The target was an acyl carrier protein from Bacillota, with the sequence MMSRKEIMDKIQDIFRNNFDDDTLIITESTSAQDIEDWDSFEQMRLIVAMEHEFKIKLDIRAVAALKDVGDMSRLIEKKLSIAQ

The starting binder was a nanobody (VHH), with the sequence QVQLVETGGGLVQAGGSLRLSCVASGGSFTIEVTGWFRQAPGKERDFVAGIITSIGLTYYQDSVKGRFTISRDNAKNTVYLQMNSLKPEDTAVYYCKALVVLLSLGGATELVWGRGTLVTVSS

This is the structural model for those sequences.
Amino acid sequence: MMSRKEIMDKIQDIFRNNFDDDTLIITESTSAQDIEDWDSFEQMRLIVAMEHEFKIKLDIRAVAALKDVGDMSRLIEKKLSIAQ
Amino acid sequence: QVQLVETGGGLVQAGGSLRLSCVASGGSFTIEVTGWFRQAPGKERDFVAGIITSIGLTYYQDSVKGRFTISRDNAKNTVYLQMNSLKPEDTAVYYCKALVVLLSLGGATELVWGRGTLVTVSS
């Protein structure tokens, strides 16, 4: 079972890759207001990257409600527990 | 090698409608995300609408919500932007942008832009 720390570490790698910034630091409170280039197109890219990395399919309503990285990690954790 | 071509632009009167198409071709690929952007004269290129292929989730700029609709036809590798109730402020060159997965390169991803199609809305 993947830990919350392991999930956050993978999310960190996704963000660094998608924004092409190896110095980028992500916390559970990080939101679109904290990263200037995080527009709707980049949001869509992040969602797709999470589906690929964690081998899950995210629900439309759950994705639409995401406000920060903490919400992302909790959604991923929920999807992984259901797939067990 | 993947190319995006926009069509459907033209001159239309305010209140009218246009449907733009973005056709992807070239090689072996899948499309993960498609977005429409627009650039008015003297302005930056701005996001208009987008769609995630896997789950069908759509995003819209506030000024186009309720007037524009993005949709896809996976069999034709085509994404549409239906633009209704057009206003002079919608005048711009419209571009599509896609995140593609290159099947011949082990699933490498690539961002591709189209060349644009001009939409002119007259009052």

The site was a largely helical face of the target, where Phe41, Met44, Ile47, Val48, Ile60 and Val63 lay among polar residues such as Ser40, Arg45, Glu51, His52 and Lys57. In the starting complex, the binder's Val33, Phe37, Phe47, Lys97 and Leu111 gathered around the target's Phe41. The binder's CDR2 loop extended from Ser40 and Met44 toward Lys57 and Ile60, while its Glu32, in CDR1, hydrogen-bonded to the target's His52. Residues are numbered sequentially along each chain, not by an antibody scheme. All structures were modelled, and every statement about binding is a prediction drawn from them, not a measurement.

The CDR2 replacement S54W was predicted to be strongly deleterious. Ser54 had hydrogen-bonded to the target's Glu51 and, through a backbone interaction, to Lys57. Tryptophan kept neither bond and only grazed Lys57, which the binder's Ile55 also ceased to contact. A large, rigid ring probably fitted poorly at this polar edge.

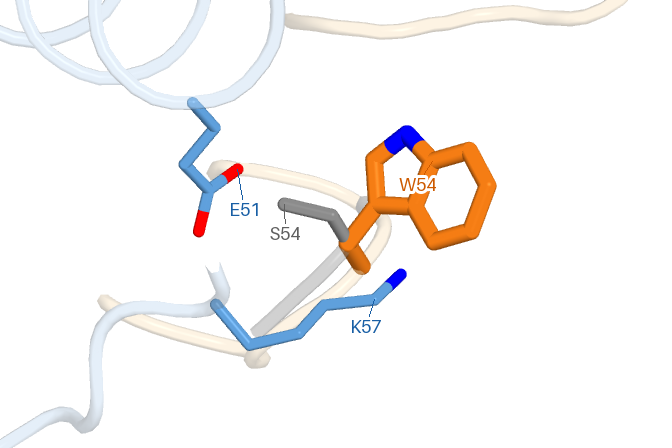
S54W near the target's Glu51 and Lys57, with the old side chain in gray, the new one in orange and target residues in blue. In every panel, a dashed line is a polar contact in that particular model; the description keeps to bonds found in a majority of the models.

With S54D, predicted binding was essentially unchanged. Aspartate gave up the serine's hydrogen bonds and placed a negative charge near the target's Glu51. That this was tolerated suggested that the bonds mattered little, and that tryptophan's shape had been the greater problem. The starting design remained the running best.

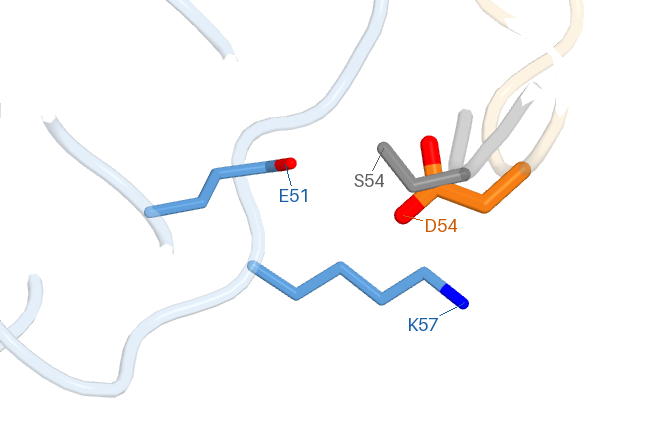
S54D beside Glu51 and Lys57 of the target.

Y59N, also in CDR2, reduced predicted binding. The tyrosine had lain against the target's Ser40, Gln43 and Met44, whereas asparagine only brushed Ser40. The short amide presumably could not cover the stretch of helix that the ring had covered.

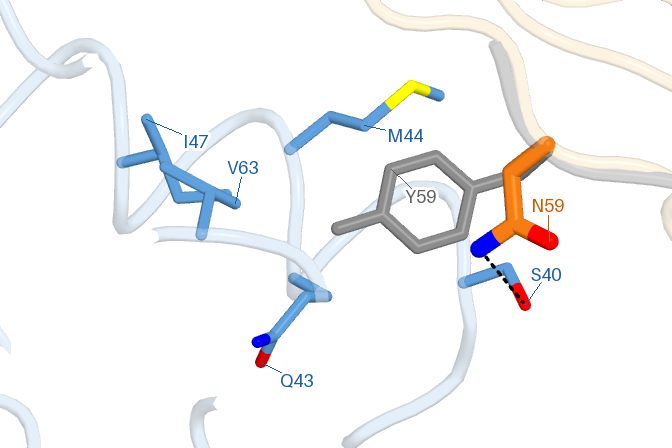
Y59N with the target's Ser40, Gln43, Met44, Ile47 and Val63.

The G50S mutant was predicted to be deleterious. Gly50, in CDR2, had made only marginal contact with the target's Met44. Serine hydrogen-bonded to Ser40, but the binder settled in a different position. Its Ile52 and Leu99 gained contacts, while its Glu32 lost the target's His52 and its Phe47 lost Ser40. Even a small side chain may have been too much for the space available.

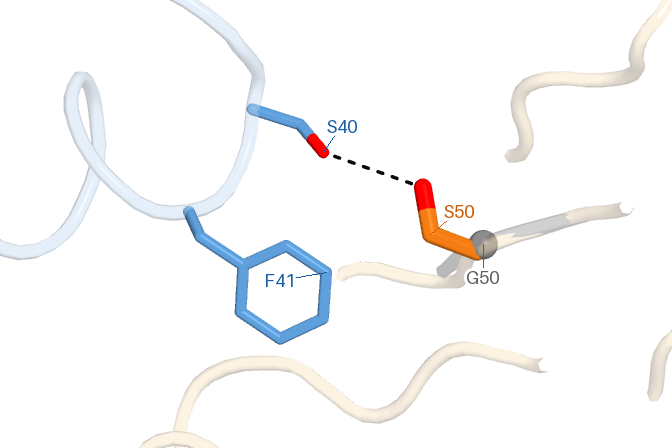
G50S near the target's Ser40 and Phe41, with the old binder superimposed on the new pose.

Predicted binding was sharply reduced by K97Y, in CDR3. Lys97 had rested against the target's Phe41, as the long hydrocarbon stem of lysine allows. The mutant could not be placed reliably on the target, so its contacts offered no explanation, although a second ring might have crowded this already enclosed spot.

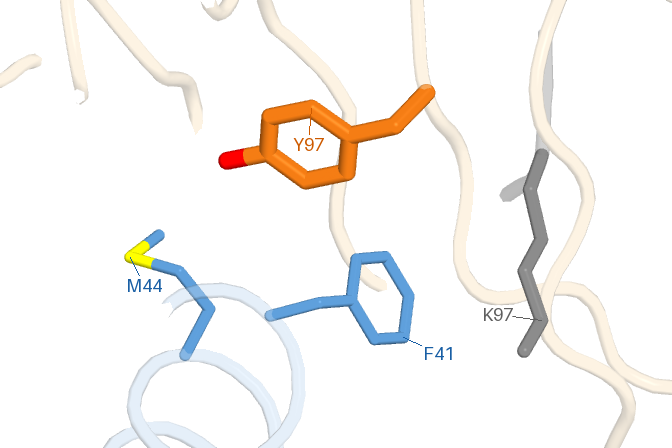
K97Y with the target's Phe41 and Met44.

The CDR3 pair L99N+L111T was predicted to be deleterious. Asn99 lay closer against the target's Arg45 than Leu99 had, but Thr111 lost the leucine's packing with Phe41 and scarcely reached Arg45. The binder's Ser54 and Ile55 also lost interactions with the target's Lys57. Reduced nonpolar cover for Phe41 was a plausible cause, but the two replacements could not be separated.

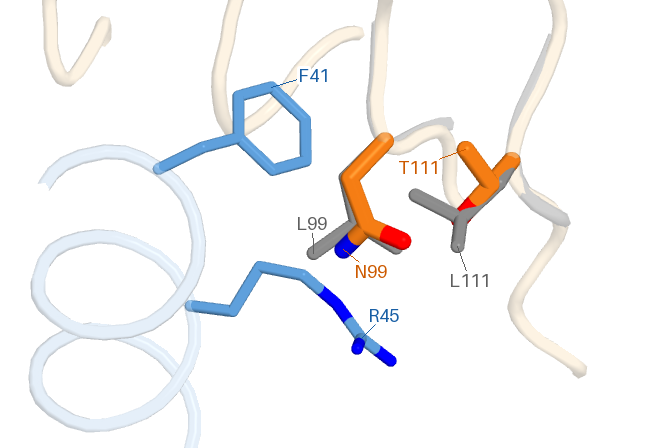
L99N+L111T beside the target's Phe41 and Arg45.

T34F+S54A was predicted to be neutral and was not retained. In CDR1, Phe34 remained as peripheral to the target's Phe41 and Met44 as threonine had been. Ala54 made no persistent contact, and the binder's Ile55 parted from the target's Lys57. The serine's hydrogen bonds again appeared dispensable.

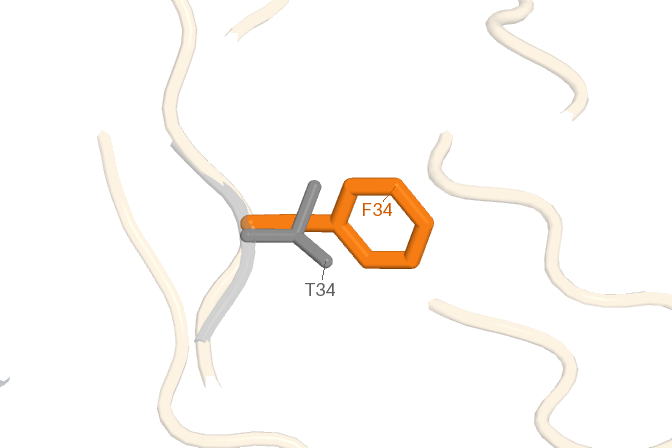
The T34F replacement, with no target residue near enough to be drawn.

For I51T+S54A, predicted binding was likewise about unchanged. Position 51 of CDR2 only skimmed the target's Met44 with either side chain, and Ala54 again lacked the serine's bonds. The binder's Ile55 lost Lys57, while its Ile52 reached Val48 and its Lys97 formed a salt bridge with Glu42. These gains and losses may have offset one another.

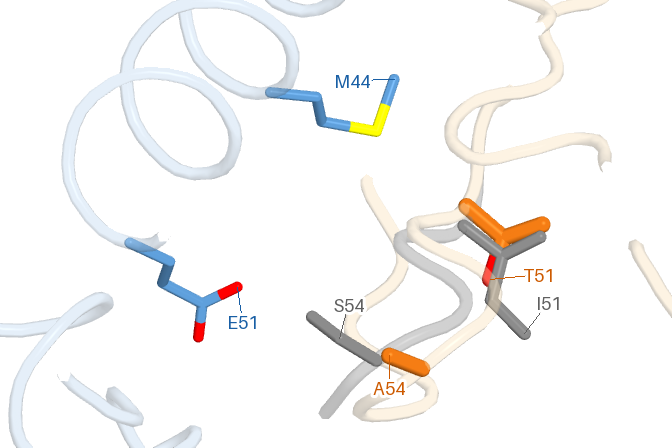
I51T+S54A with the target's Met44 and Glu51.

I52L+I55L, both in CDR2, was predicted to be beneficial and became the running best. Leu52 preserved the isoleucine's contacts with the target's Met44 and Ile47, while Leu55 moved from Lys57 to Leu58 and Asp59. The binder's Lys97 gained a salt bridge to Glu42, although its Glu32 lost His52 and its Phe47 lost Met44. Leucine branches farther from the backbone than isoleucine, which may have seated the loop better, but neither replacement was tested alone.

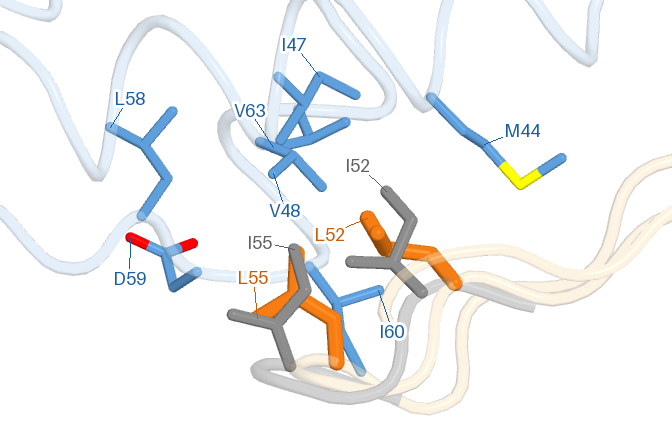
I52L+I55L among the target's Met44, Ile47, Val48, Leu58, Asp59, Ile60 and Val63.

On this new background, L55D+L57V greatly reduced predicted binding. Asp55 lost the leucine's contacts with the target's Leu58 and Asp59 and barely reached Lys57 and Ile60. Val57 met Ile60 in place of Val63, and the binder's Leu52 exchanged Ile47 for Ile60. Both a shorter side chain and a negative charge near the target's Asp59 could have weakened this mostly hydrophobic contact.

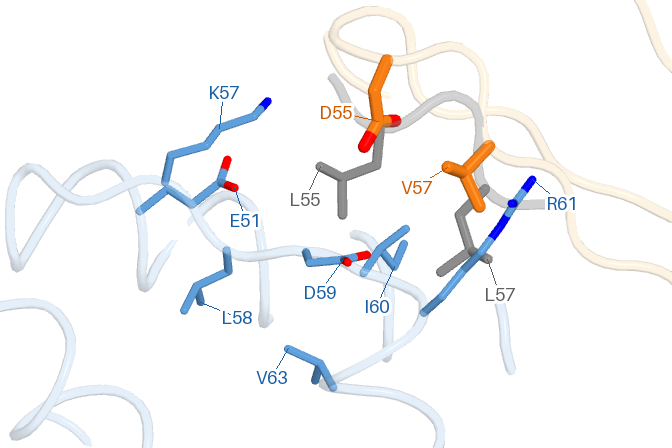
L55D+L57V near the target's Lys57, Leu58, Asp59, Ile60 and Val63.

The L57V+Y59W mutant was predicted to be highly deleterious. In the running best, Leu57 had contacted the target's Val63, and Tyr59 had covered Ser40 and Met44. No dependable arrangement emerged for the mutant, so the loss could not be traced to the shorter valine, the larger tryptophan or their combination.

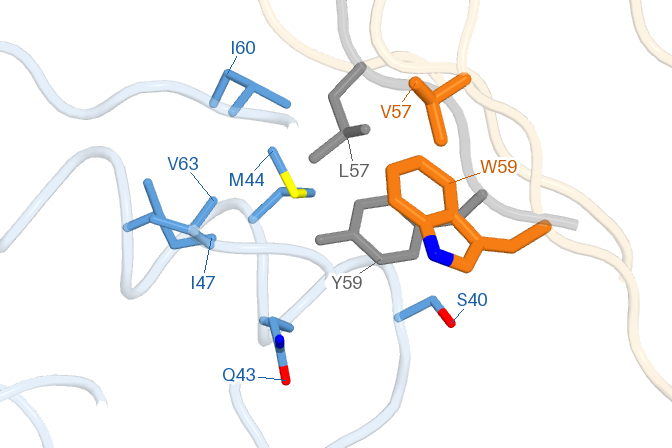
L57V+Y59W with the target's Ser40, Gln43, Met44, Ile47, Ile60 and Val63.

L99I caused a large reduction in predicted binding. Leu99 now lay against the target's Val48, whereas isoleucine met Phe41 and Arg45 instead. The binder's Leu52 lost Ile47, its Leu55 lost Leu58 and its Lys97 lost the salt bridge, although Glu32 regained its bond to His52 and Leu57 reached Ile60. Since the two side chains are isomers, shape seemed to matter here beyond hydrophobicity.

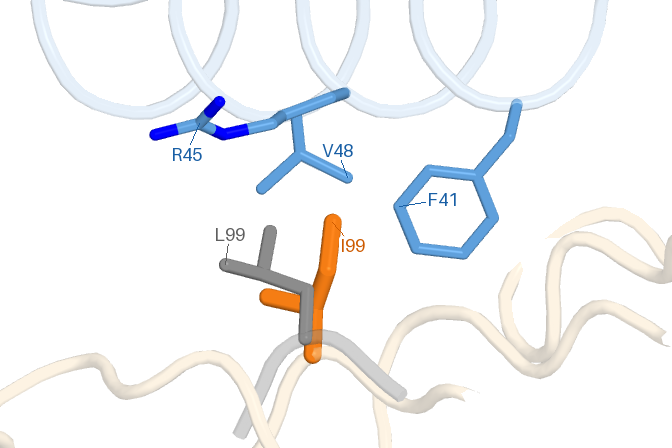
L99I beside the target's Phe41, Arg45 and Val48.

T34D was predicted to be neutral, leaving the running best as it was. Aspartate, like threonine, stayed on the fringe of the target's Phe41 and Met44. The binder's Glu32 hydrogen-bonded to His52 and its Phe47 reached Asp39, without evident benefit. Having accommodated both a ring and a charge, position 34 appeared to contribute little.

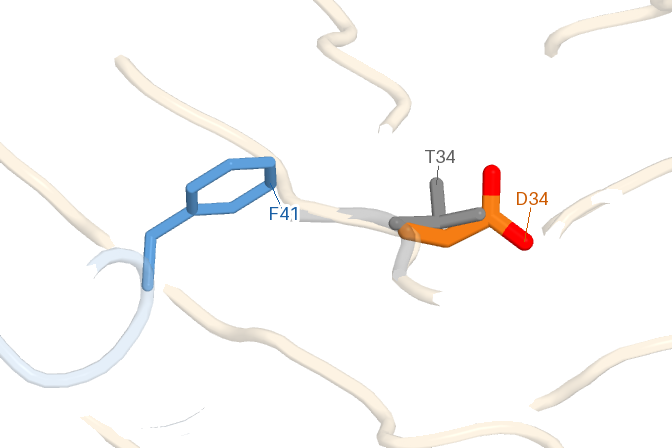
T34D near the target's Phe41.

Predicted binding was markedly reduced for G50S+Y59E. Both new side chains only grazed the target's Ser40, and the tyrosine's contact with Met44 was gone. The binder was displaced, with its Phe47 leaving Ser40 and Phe41 and its Leu52 leaving Ile47. New contacts with the target's Met44 and Arg61 evidently did not compensate. This agreed with the earlier single replacements at both positions.

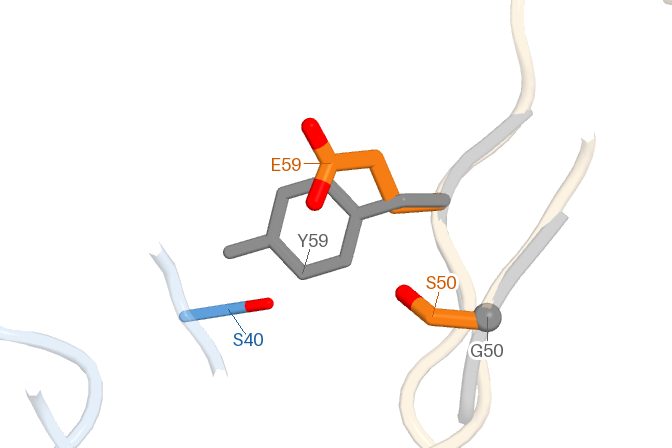
G50S+Y59E beside the target's Ser40, with the old binder overlaid on the new pose.

V101R, in CDR3, improved predicted binding and joined the two leucines in the running best. Valine had made no lasting contact with the target, whereas the longer arginine lay against His52. The binder's Leu99 also gained contact with Arg45. The benefit probably came from extending the interface at its rim without disturbing its center.

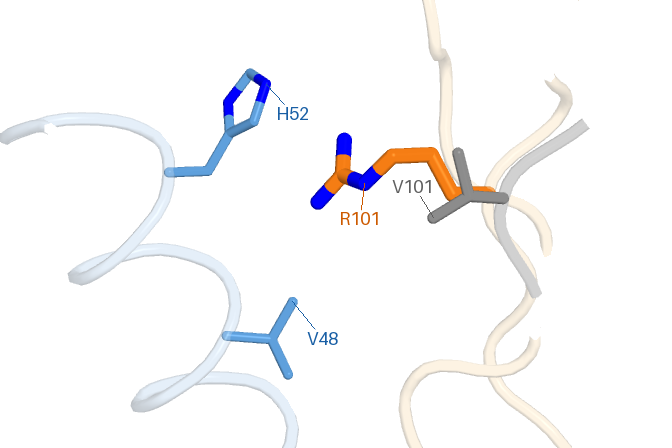
V101R with the target's Val48 and His52.

S54R+A98V was predicted to be beneficial, and both replacements were carried forward. Where serine had hydrogen-bonded to the target's Glu51, arginine formed a salt bridge with it, lay along Lys57 and hydrogen-bonded to the backbone of Leu58. The binder's Leu55 left Leu58 and gained Ile60 and Val63. In CDR3, Val98 was as marginal to Phe41 as alanine had been. The contacts pointed to the flexible, positively charged arginine, but no mutant isolated its effect.

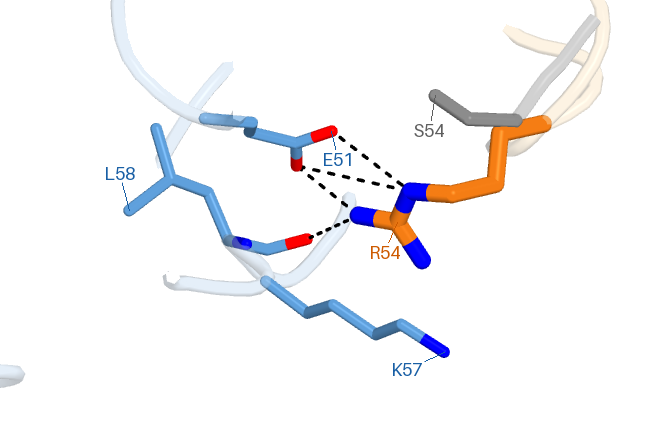
S54R with the target's Glu51, Lys57 and Leu58.

G50P+L99M was predicted to be severely deleterious. Proline made new contacts with the target's Ser40, Phe41 and Met44, and methionine kept those of leucine with Arg45 and Val48. However, the binder's Phe47 lost Phe41 and its Leu52 lost Ile47. Filling the space at position 50 may have pushed these residues away, though a contribution from Met99 could not be excluded.

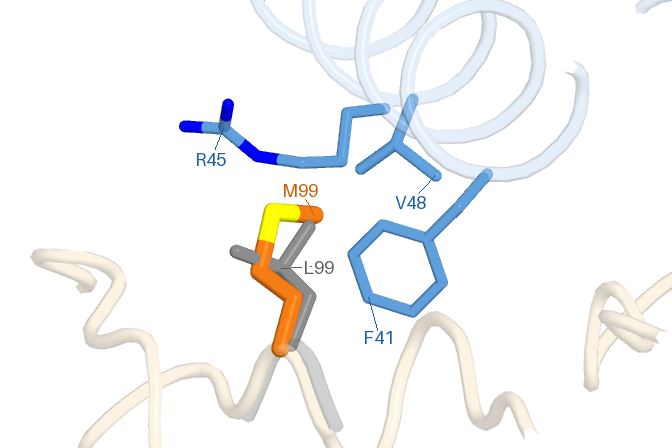
The L99M replacement beside the target's Phe41, Arg45 and Val48.

With L99R, predicted binding was heavily reduced. Leucine had spanned the target's Arg45 and Val48, and the mutant yielded no trustworthy complex to compare with it. A positive charge beside Arg45 and the nonpolar Val48 would be expected to be unfavorable, but this remained an inference.

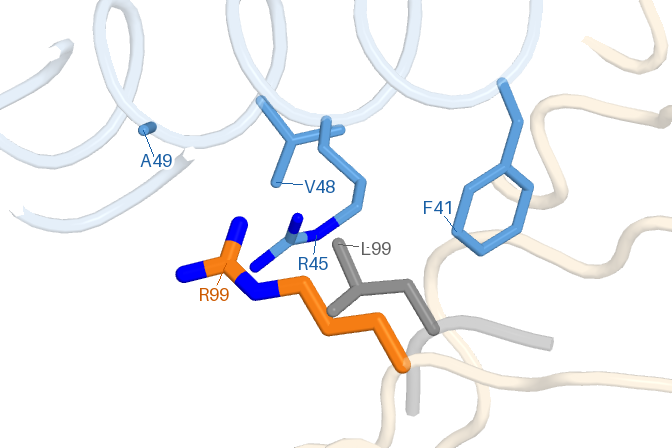
L99R with the target's Phe41, Arg45, Val48 and Ala49.

The best design overall carried I52L+S54R+I55L+A98V+V101R. Its interface was modelled with confidence, and its predicted binding was greatly improved over that of the starting nanobody. Its sequence was QVQLVETGGGLVQAGGSLRLSCVASGGSFTIEVTGWFRQAPGKERDFVAGILTRLGLTYYQDSVKGRFTISRDNAKNTVYLQMNSLKPEDTAVYYCKVLVRLLSLGGATELVWGRGTLVTVSS

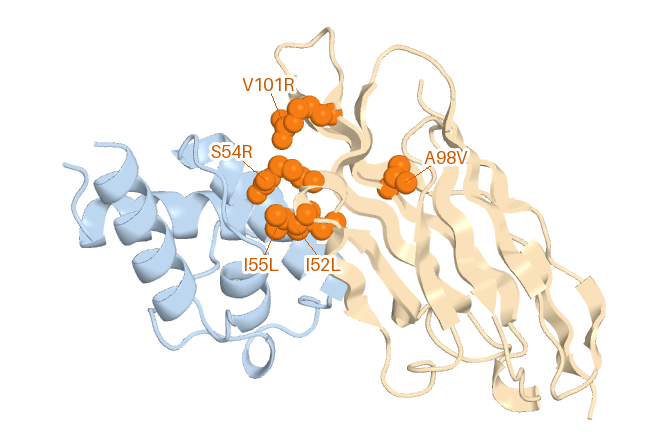
The whole final complex, with the target in pale blue, the binder in pale orange and side chains that differ from the start as orange spheres.

Taken together, the predictions favored a binder that covered the target's hydrophobic residues with closely fitting side chains. The target's Phe41 was enclosed by the binder's Val33, Phe37, Phe47, Leu111 and Lys97, the last also pairing with Glu42. Leucines at binder positions 52, 55 and 57 covered the target's Met44, Ile47, Ile60 and Val63. Tyrosine was preferred at position 59, over Ser40 and Met44, and leucine at position 99, over Arg45 and Val48. At the rim, the favored designs carried long, positively charged side chains, with Arg54 reaching the target's Glu51 and the Leu58 backbone, and Arg101 packing and hydrogen-bonding with His52. Binder positions 34 and 51 appeared tolerant but offered no gain.

The predictions argued against adding bulky rings at binder positions 54 and 97, and against giving up Gly50, Tyr59 or Leu99, since every mutant that replaced one of these three fared worse. Shorter or more polar residues at positions 55, 57 and 111 were also disfavored, although they were examined only in pairs of replacements. New contacts alone did not ensure better predicted binding, particularly when they came at the expense of existing packing against the target's Phe41 and Ile47.